Nanobody binding on the helical surface of a DUF2524 protein

The binder covers a largely helical surface of its target, a DUF2524 family protein from Companilactobacillus, where polar side chains mix with aromatic and aliphatic ones. All structures and binding effects described here come from computational prediction, not laboratory measurement.

Target sequence: MIVNEDVLAISRAVDQLSKVSEEIGRTTEQIENVEEEQYLATLQGIDDPTYQYQIDNLRCHRDDLDIDKSKARTDVYEKFEHYYS

Starting nanobody: QVQLVESGGGLVQAGGSLRLSCAASGRTFSIFVMGWFRQAPGKEREIVGAIFWRPGSTYYADSVRGRVTISRDYAQNTVYLQMNSLKPEDTAVYYCAATRLPLSGKISSEEAYDYWGQGTQVTVSS

This is the structural model for those sequences.
């Protein structure tokens, strides 16, 4: 019985979607942590533009991950459609 | 994981210009900061400047005030250090460094950078 290959393809597609979703979560937490450091520095009168540079870069990264998530979600859908065809 | 290779060093007359290159290979650079450091004979290694891969914001040390520009080439994963109006005191080994965001310390601190190139010698003669 060779049902295994289609099930493995679905499993790998779901795993990829999960990995990208976890990375989005990690990146969001990193942004929030840098935003907190920026706020604390501001309270101490420290003007360090590298906090905002970091936030901007991480937000760009998260935007890319959102695109990757959309692609991964489509891949899962297509693998399920193939399996039931 | 990330390998950095500097090139472009050499001998140049005072007042001249030189462009250093740092070719990077490995994983994506979307969340990387790339820095240039230098170490003159008998001195500690110091930052020259750094660039955030996206959107390309730059930081420069006061010691190179207005004489250097850092830029990047997305297609070749390469960072450049353009140095103008060179002085004998710019003589040093120049190192490329990189790390992922968020920074674990100050952008000027060498301890914040996880990956280092082997260095390229720049000699400025009077």
């Amino acid at each position: 019985m060779i049902v295994n290959e289609d099930v493995l393809a679905i499993s790998r597609a779901v795993d990829q979607l999960s990995k990208v979703s976890e990375e989005i979560g990690r990146t969001t937490e990193q942004i929030e942590n840098v935003e907190e450091e920026q706020y604390l520095a501001t309270l101490q009168g420290i003007d360090d533009p590298t906090y905002q540079y970091q936030i901007d870069n991480l937000r760009c990264h998260r935007d890319d991950l959102d695109i990757d998530k959309s692609k991964a979600r489509t891949d899962v859908y297509e693998k399920f459609e193939h399996y039931y065809s | 994981q990330v390998q950095l290779v500097e090139s472009g060093g050499g001998l140049v007359q005072a007042g001249g210009s030189l462009r250093l290159s740092c070719a990077a290979s490995g994983r994506t650079f979307s969340i990387f900061v790339m820095g240039w450091f230098r170490q003159a004979p008998g001195k500690e290694r110091e930052i020259v400047g750094a660039i955030f891969w996206r959107p390309g914001s730059t930081y420069y040390a006061d010691s190179v005030r207005g004489r250097v520009t850092i830029s990047r080439d997305y297609a070749q994963n390469t960072v450049y250090l353009q140095m103008n109006s060179l002085k004998p005191e710019d003589t040093a080994v120049y190192y490329c460094a990189a790390t992922r965001l968020p920074l674990s310390g100050k952008i000027s601190s060498e301890e914040a950078y996880d990956y280092w190139g082997q260095g390229t010698q720049v000699t400025v003669s009077s």

Target residues are marked as such, and all others belong to the binder. At the start, the CDR1 loop meets target H61 through S30 and I31. In CDR2, F52 lies against target T50, Y53 and Q54, while R54 reaches target N57, C60 and D64. CDR3 contacts target Q30, V34, T50, Q54, N57 and L58. Each design is made from, and compared with, the best so far, called the reference.

1. Does predicted binding go up, down or stay flat with R to Y at position 54, P to A at 55 and G to T at 105? Up. Y54 trades arginine's salt bridge with target D64 for packing against target N57 and H61. A55 settles against target D56 and N57 and forms a backbone hydrogen bond to the latter, plausibly because alanine has the amide hydrogen proline lacks. F32 also joins the interface, while T105 makes no lasting contact. The replacements share the credit, and all carry forward in the new reference.

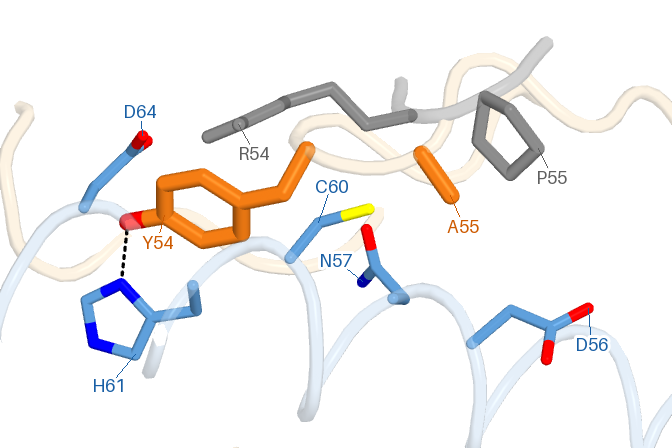
R to Y at 54 and P to A at 55, with old side chains gray, new ones orange, and target D56, N57, H61 and D64 blue. Only one of the repeated predictions is pictured each time, with dashes for its possible hydrogen bonds; some don't hold up in repeat predictions, and the text doesn't count them.

2. Do F to Y at position 32, F to H at 52 and S to M at 57 weaken or strengthen predicted binding? They weaken it greatly, and no reliable pose emerges. In the reference, F32 rests on target L58 and H61, and F52 on target Y53, Q54 and N57. More polar rings may suit these packed sites poorly.

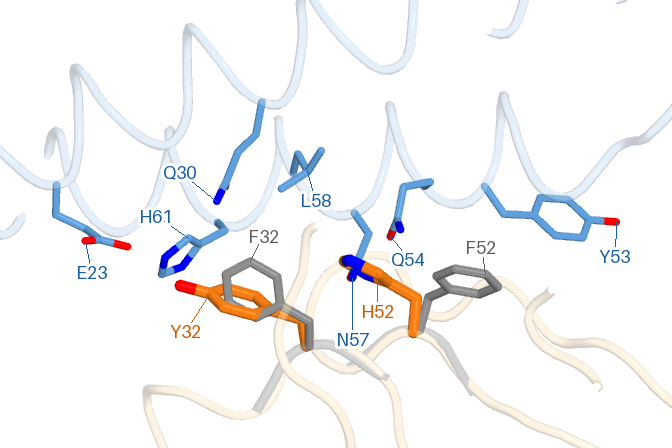
F to Y at 32 and F to H at 52, overlaid on the reference pose near target Y53, N57, L58 and H61.

3. Are F to Y at position 52, T to S at 58, Y to S at 59 and L to R at 101 a predicted upgrade? No, a large downgrade, with the binder's placement uncertain. T58, Y59 and L101 only graze the target, so suspicion falls on the hydroxyl added to the well-packed F52, though it is not tested alone.

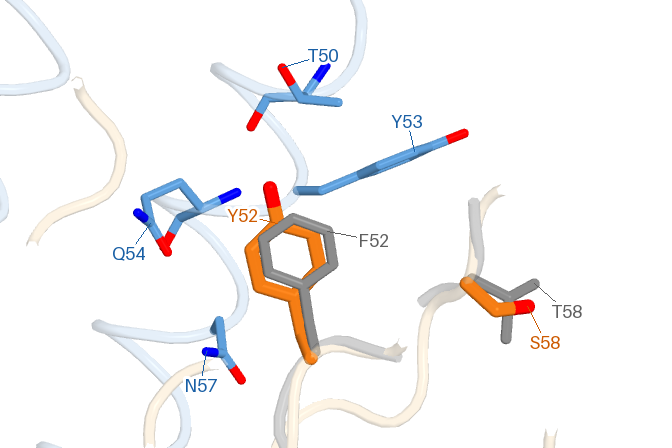
F to Y at 52 and T to S at 58, overlaid on the reference pose near target Y53, Q54 and N57.

4. Up, down or flat: where do F to W at position 52, S to K at 57 and P to I at 102 send modelled binding? Far down. W52 and K57 still meet target Y53, but the binder shifts. I102 loses proline's contacts with target Q30 and L58, and L103 stops packing against target Q54. The bulkier side chains may be displacing CDR3.

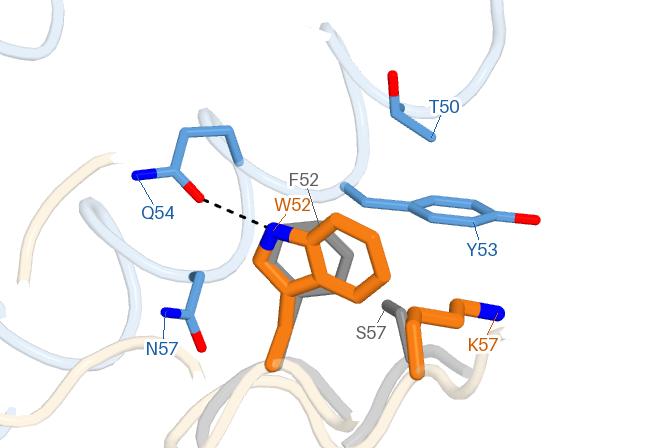
F to W at 52 and S to K at 57, beside target T50, Y53, Q54 and N57.

5. Is binding expected to weaken or strengthen with F to L at position 52, Y to N at 54 and L to I at 103? It weakens sharply in the prediction, leaving no trustworthy complex. Two CDR2 rings that cover the helix from target Y53 to H61 disappear together, and smaller side chains probably cannot fill their space.

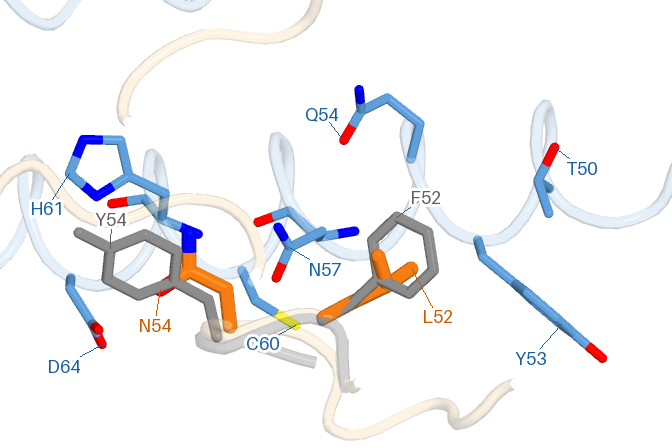
F to L at 52 and Y to N at 54, overlaid on the reference pose near target Y53, N57 and H61.

6. Do F to R at position 52, A to P at 55, L to R at 103 and I to F at 107 make a computed upgrade? No, a steep downgrade, and the new contacts cannot be read. Arginines put charge where hydrophobic residues lay against target Q54, and proline may undo the backbone bond from A55 to target N57.

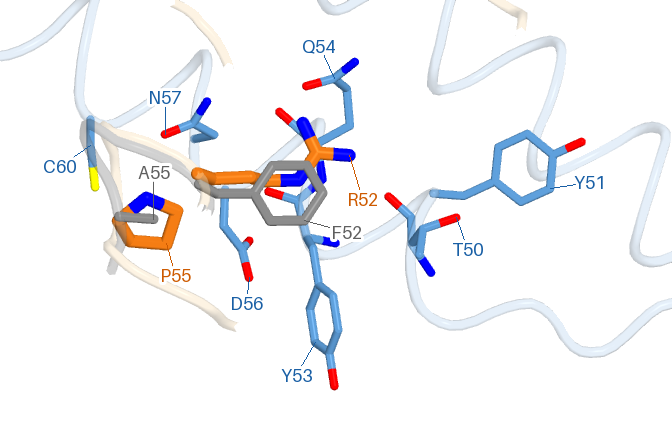
F to R at 52 and A to P at 55, overlaid on the reference pose near target Y53, Q54, D56 and N57.

7. Does predicted binding rise, fall or hold with F to Y at position 52, A to G at 55 and S to L at 57? It falls a long way, with no dependable pose. Glycine removes the methyl group beside target D56 and N57 and may loosen the loop. Y52 recurs from design 3, adding to the suspicion against it.

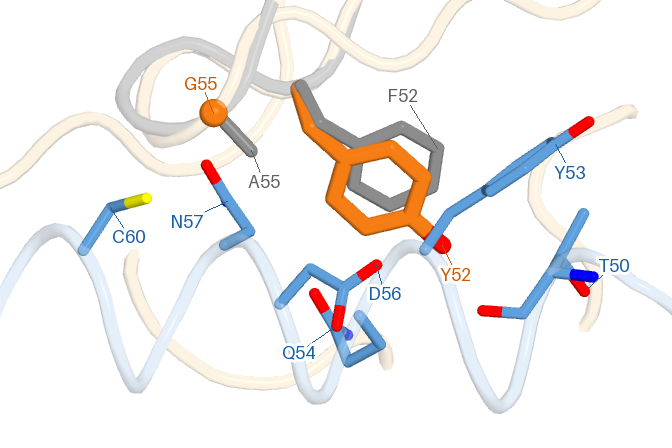
F to Y at 52 and A to G at 55, overlaid on the reference pose near target Y53, D56 and N57.

8. Do Y to R at position 54, S to N at 57 and L to T at 101 weaken or strengthen modelled binding? Neither; it is about steady. R54 regains its salt bridge to target D64, but positions 32 and 54 leave target H61, and framework Y74 loses its hydrogen bond to target D64. N57, like serine, sits against target Y53. Gains and losses seem to cancel, and design 1 remains the reference.

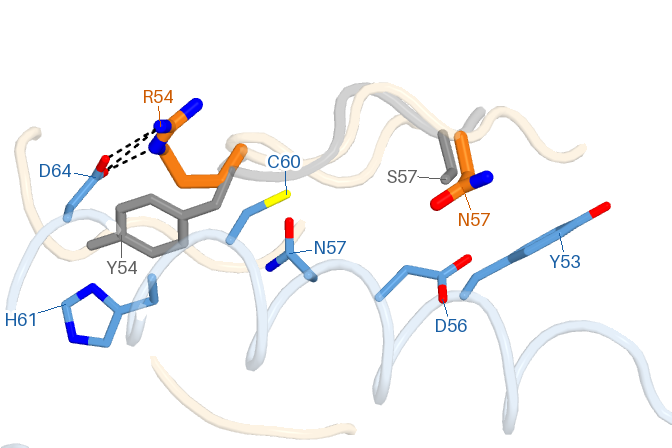
Y to R at 54 and S to N at 57, beside target Y53, N57, H61 and D64.

9. Are F to S at position 29 and L to Q at 101 a predicted upgrade? Yes, an upgrade. Position 29 has no stable contact before or after, and Q101 gives up leucine's faint touch on target Q30, so the contacts do not explain the gain. Both replacements carry forward in the new reference.

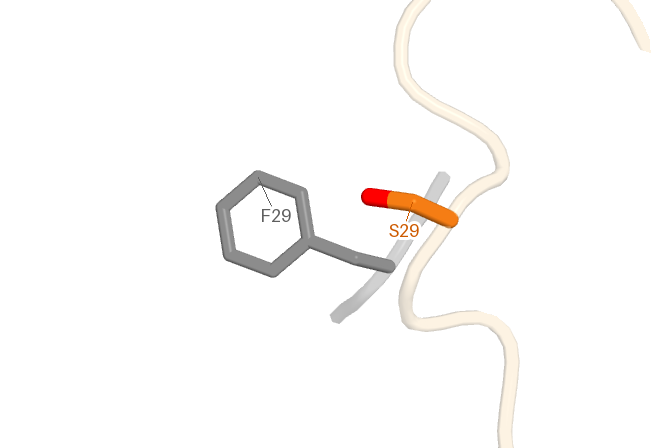
F to S at 29, with no target residue near enough to draw.

10. Up, down or flat: how does computed binding respond to F to Y at position 32, A to R at 55 and Y to M at 59? Far down, and the binder cannot be placed reliably. Arginine may crowd the spot where alanine fits against target D56 and N57. The hydroxyl added near target L58, or the ring removed from beside target T50, could also contribute.

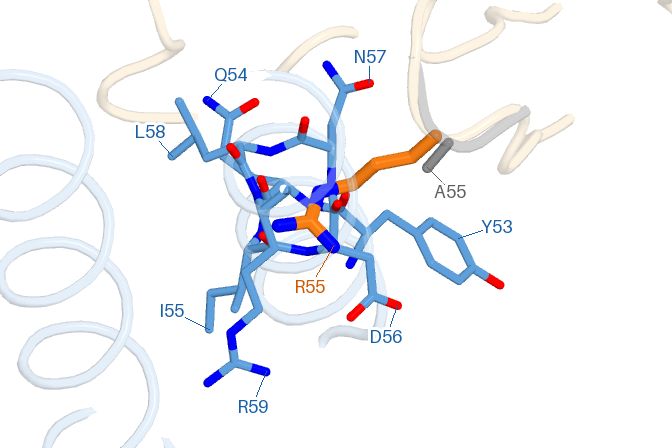
A to R at 55, overlaid on the reference pose near target Y53, D56 and N57.

11. Do F to L at position 32, F to K at 52, A to N at 55 and P to L at 102 weaken or strengthen predicted binding? They weaken it severely. Contact residues change in all three loops, and no clear pose results. A flexible, charged lysine seems a poor substitute for the ring against target Y53, but blame cannot be assigned singly.

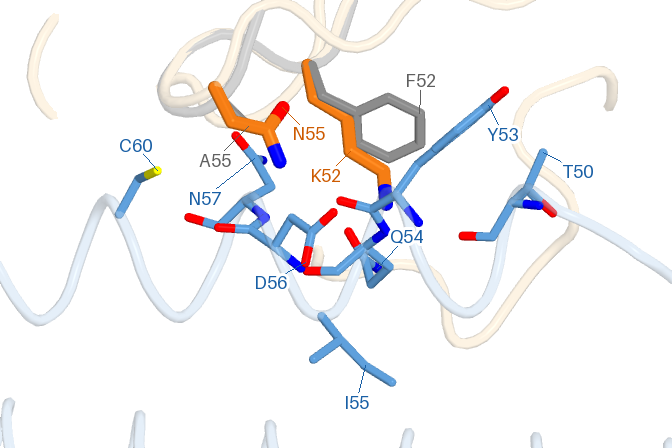
A to N at 55 and F to K at 52, overlaid on the reference pose near target Y53, D56 and N57.

12. Is F to W at position 52 with Y to E at 59 an expected upgrade? No, a downgrade. W52 keeps phenylalanine's contacts with target Y53 and N57 but loses target Q54. Position 59 moves from target T50 to target Y53, and P102 leaves target L58. As in design 4, the larger ring may disturb the seating of CDR3.

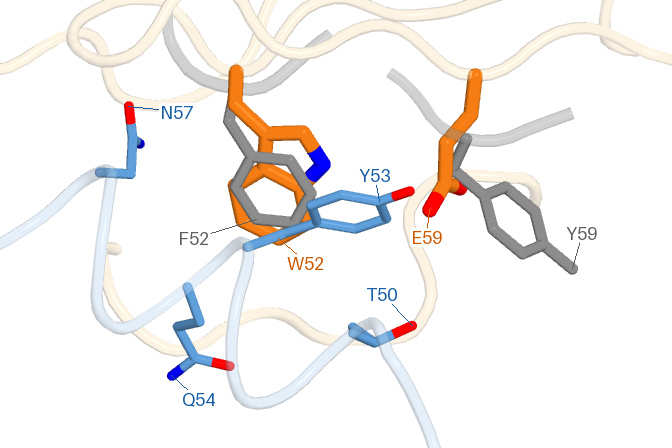
F to W at 52 and Y to E at 59, beside target T50, Y53, Q54 and N57.

13. Is modelled binding up, down or flat after F to H at position 32 and V to T at 33? Down by a wide margin, with the pose in doubt. V33 has no regular contact in the reference, whereas F32 covers target L58. Polar histidine may match that leucine poorly, although threonine could also affect the loop's shape.

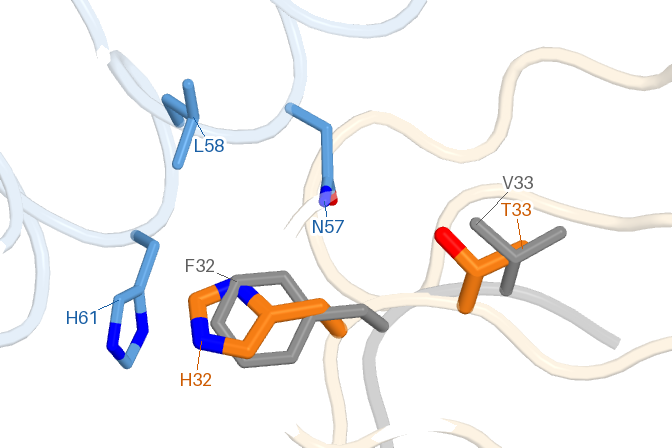
F to H at 32 and V to T at 33, beside target N57, L58 and H61.

14. Do F to L at position 32, S to T at 104, K to F at 106 and E to P at 110 weaken or strengthen predicted binding? They strengthen it. L32 leaves target H61 but keeps the packing against target L58 and the backbone bond to target N57. Where serine had no lasting contact, T104 nestles against target T50, Y51 and Q54, perhaps helped by its extra methyl, and makes a backbone hydrogen bond to target T50. S30 gains a hydrogen bond to target H61, and W53 a backbone one to target N57, though P102 and L103 lose some packing. F106 and P110 have no steady contacts, but indirect effects remain possible. All four replacements enter the new reference.

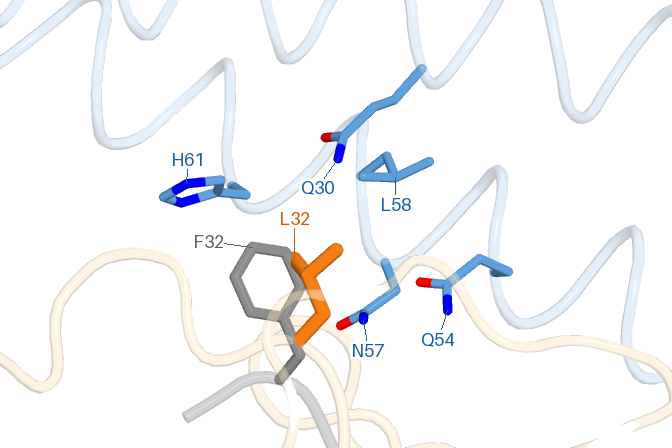
F to L at 32, beside target N57, L58 and H61.

15. Are Y to A at position 54 and S to K at 57 a computed upgrade? No, a major downgrade. A54 keeps the backbone bond to target N57 and still touches target C60 and H61, but lacks tyrosine's hydrogen bond to that histidine. S30 and W53 lose their hydrogen bonds too, suggesting that the ring braces its surroundings. K57 stays against target Y53 but may share the blame, having also appeared in design 4.

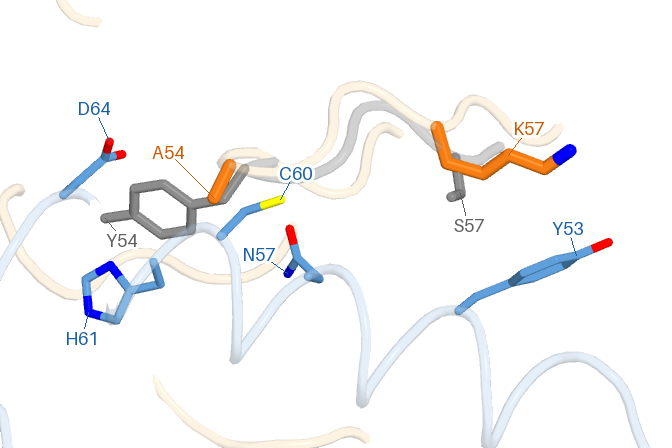
Y to A at 54 and S to K at 57, beside target Y53, N57, C60 and H61.

16. Up, down or flat: what happens to predicted binding with L to A at position 32, Y to Q at 54 and T to S at 58? Sharply down, without a credible pose. Alanine is probably too short to cover target L58 as leucine does, and glutamine lacks the flat face that tyrosine lays against target C60 and H61.

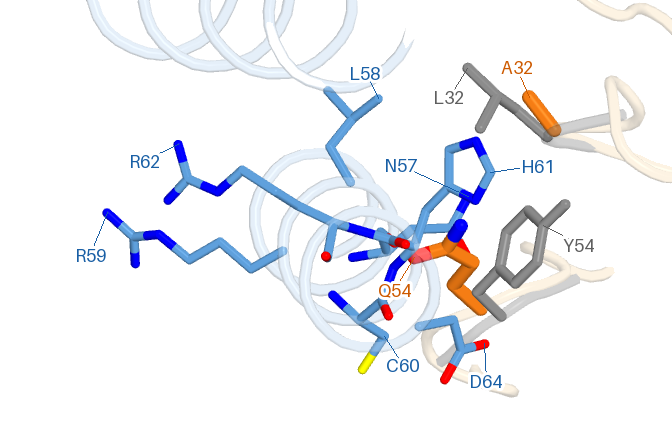
Y to Q at 54 and L to A at 32, overlaid on the reference pose near target L58, C60 and H61.

17. Does modelled binding weaken or strengthen with Y to Q at position 54 and T to W at both 104 and 105? It weakens greatly, and the placement is unresolved. In the reference, T104 fits against target T50, Y51 and Q54, and T105 against target D48 and Y51. Two tryptophans may overfill this patch, compounding the loss of the Y54 ring.

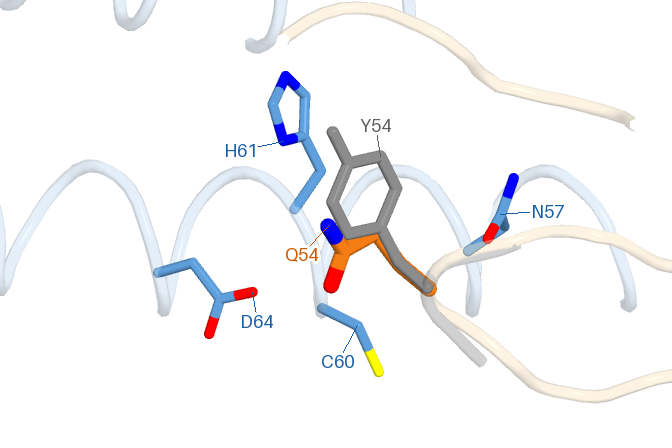
Y to Q at 54, overlaid on the reference pose near target N57, C60, H61 and D64.

18. Is L to E at position 32 with Y to K at 54 a predicted upgrade? No, a heavy downgrade, with no convincing complex. Glutamate would bring a charge against hydrophobic target L58, which is likely costly. Lysine might reach target D64 as arginine does, but gives up the aromatic contact with target H61.

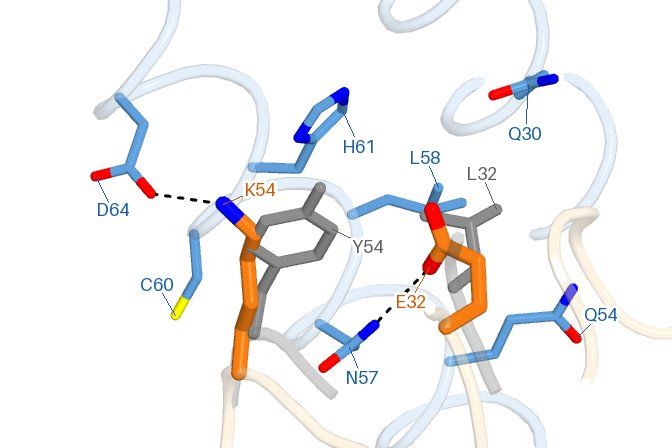
Y to K at 54 and L to E at 32, beside target L58, H61 and D64.

19. Does computed binding go up, down or stay flat with Y to D at position 54 and S to Q at 57? Far down, and the pose is too uncertain to show new contacts. Aspartate removes the ring and may be repelled by nearby target D64. The effect of glutamine beside target Y53 cannot be separated out.

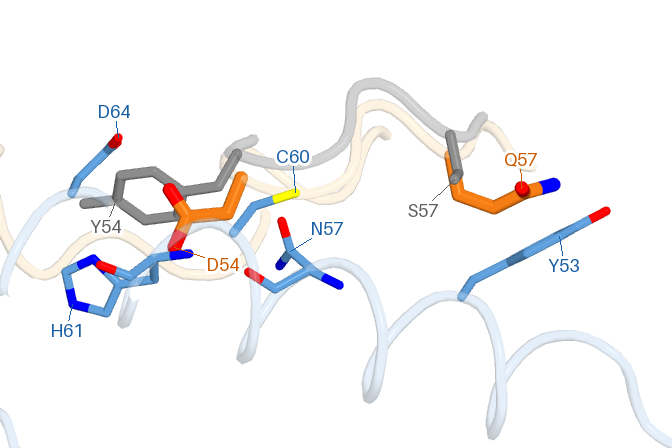
Y to D at 54 and S to Q at 57, overlaid on the reference pose near target Y53, H61 and D64.

Design 14 is the best overall, combining the replacements of designs 1, 9 and 14. It is predicted to bind far better than the starting nanobody, and its interface is modelled with confidence.

Final sequence: QVQLVESGGGLVQAGGSLRLSCAASGRTSSILVMGWFRQAPGKEREIVGAIFWYAGSTYYADSVRGRVTISRDYAQNTVYLQMNSLKPEDTAVYYCAATRQPLTTFISSPEAYDYWGQGTQVTVSS

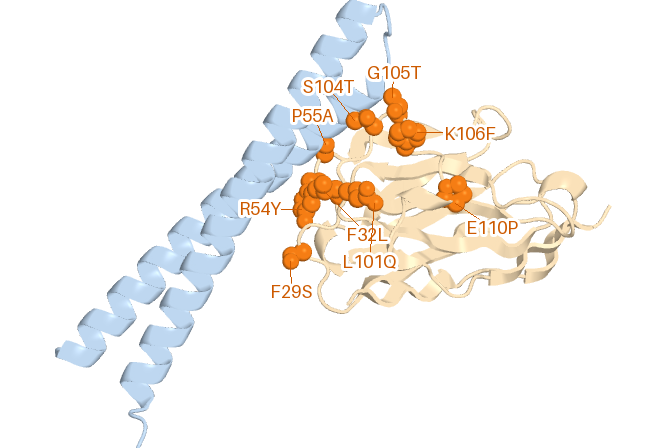
The whole final complex, with the target pale blue, the binder pale orange and side chains that differ from the start as orange spheres.

The predictions favor a binder centred on target N57, which takes backbone hydrogen bonds from positions 32, 53, 54 and 55. They favor phenylalanine at 52, against target T50, Y53, Q54 and N57; every design replacing it fares worse, though always alongside other changes. At 54 they favor tyrosine against target C60 and H61, with arginine a plausible alternative that reaches target D64. Alanine suits 55, leucine or phenylalanine at 32 covers target L58, and serine or perhaps asparagine at 57 sits beside target Y53.

At the edges, the favored design has S30 hydrogen bonding to target E23 and H61, Y74 to target D64, and the L103 backbone to target Q54. P102 meets target V34 and Q54, and compact threonines at 104 and 105 cover target D48, T50 and Y51. Since replacements come in groups, the warnings are inferences: the predictions disfavor polar or very small residues at 32, short or acidic ones at 54, proline or glycine at 55, and large side chains at 55, 57, 104 and 105.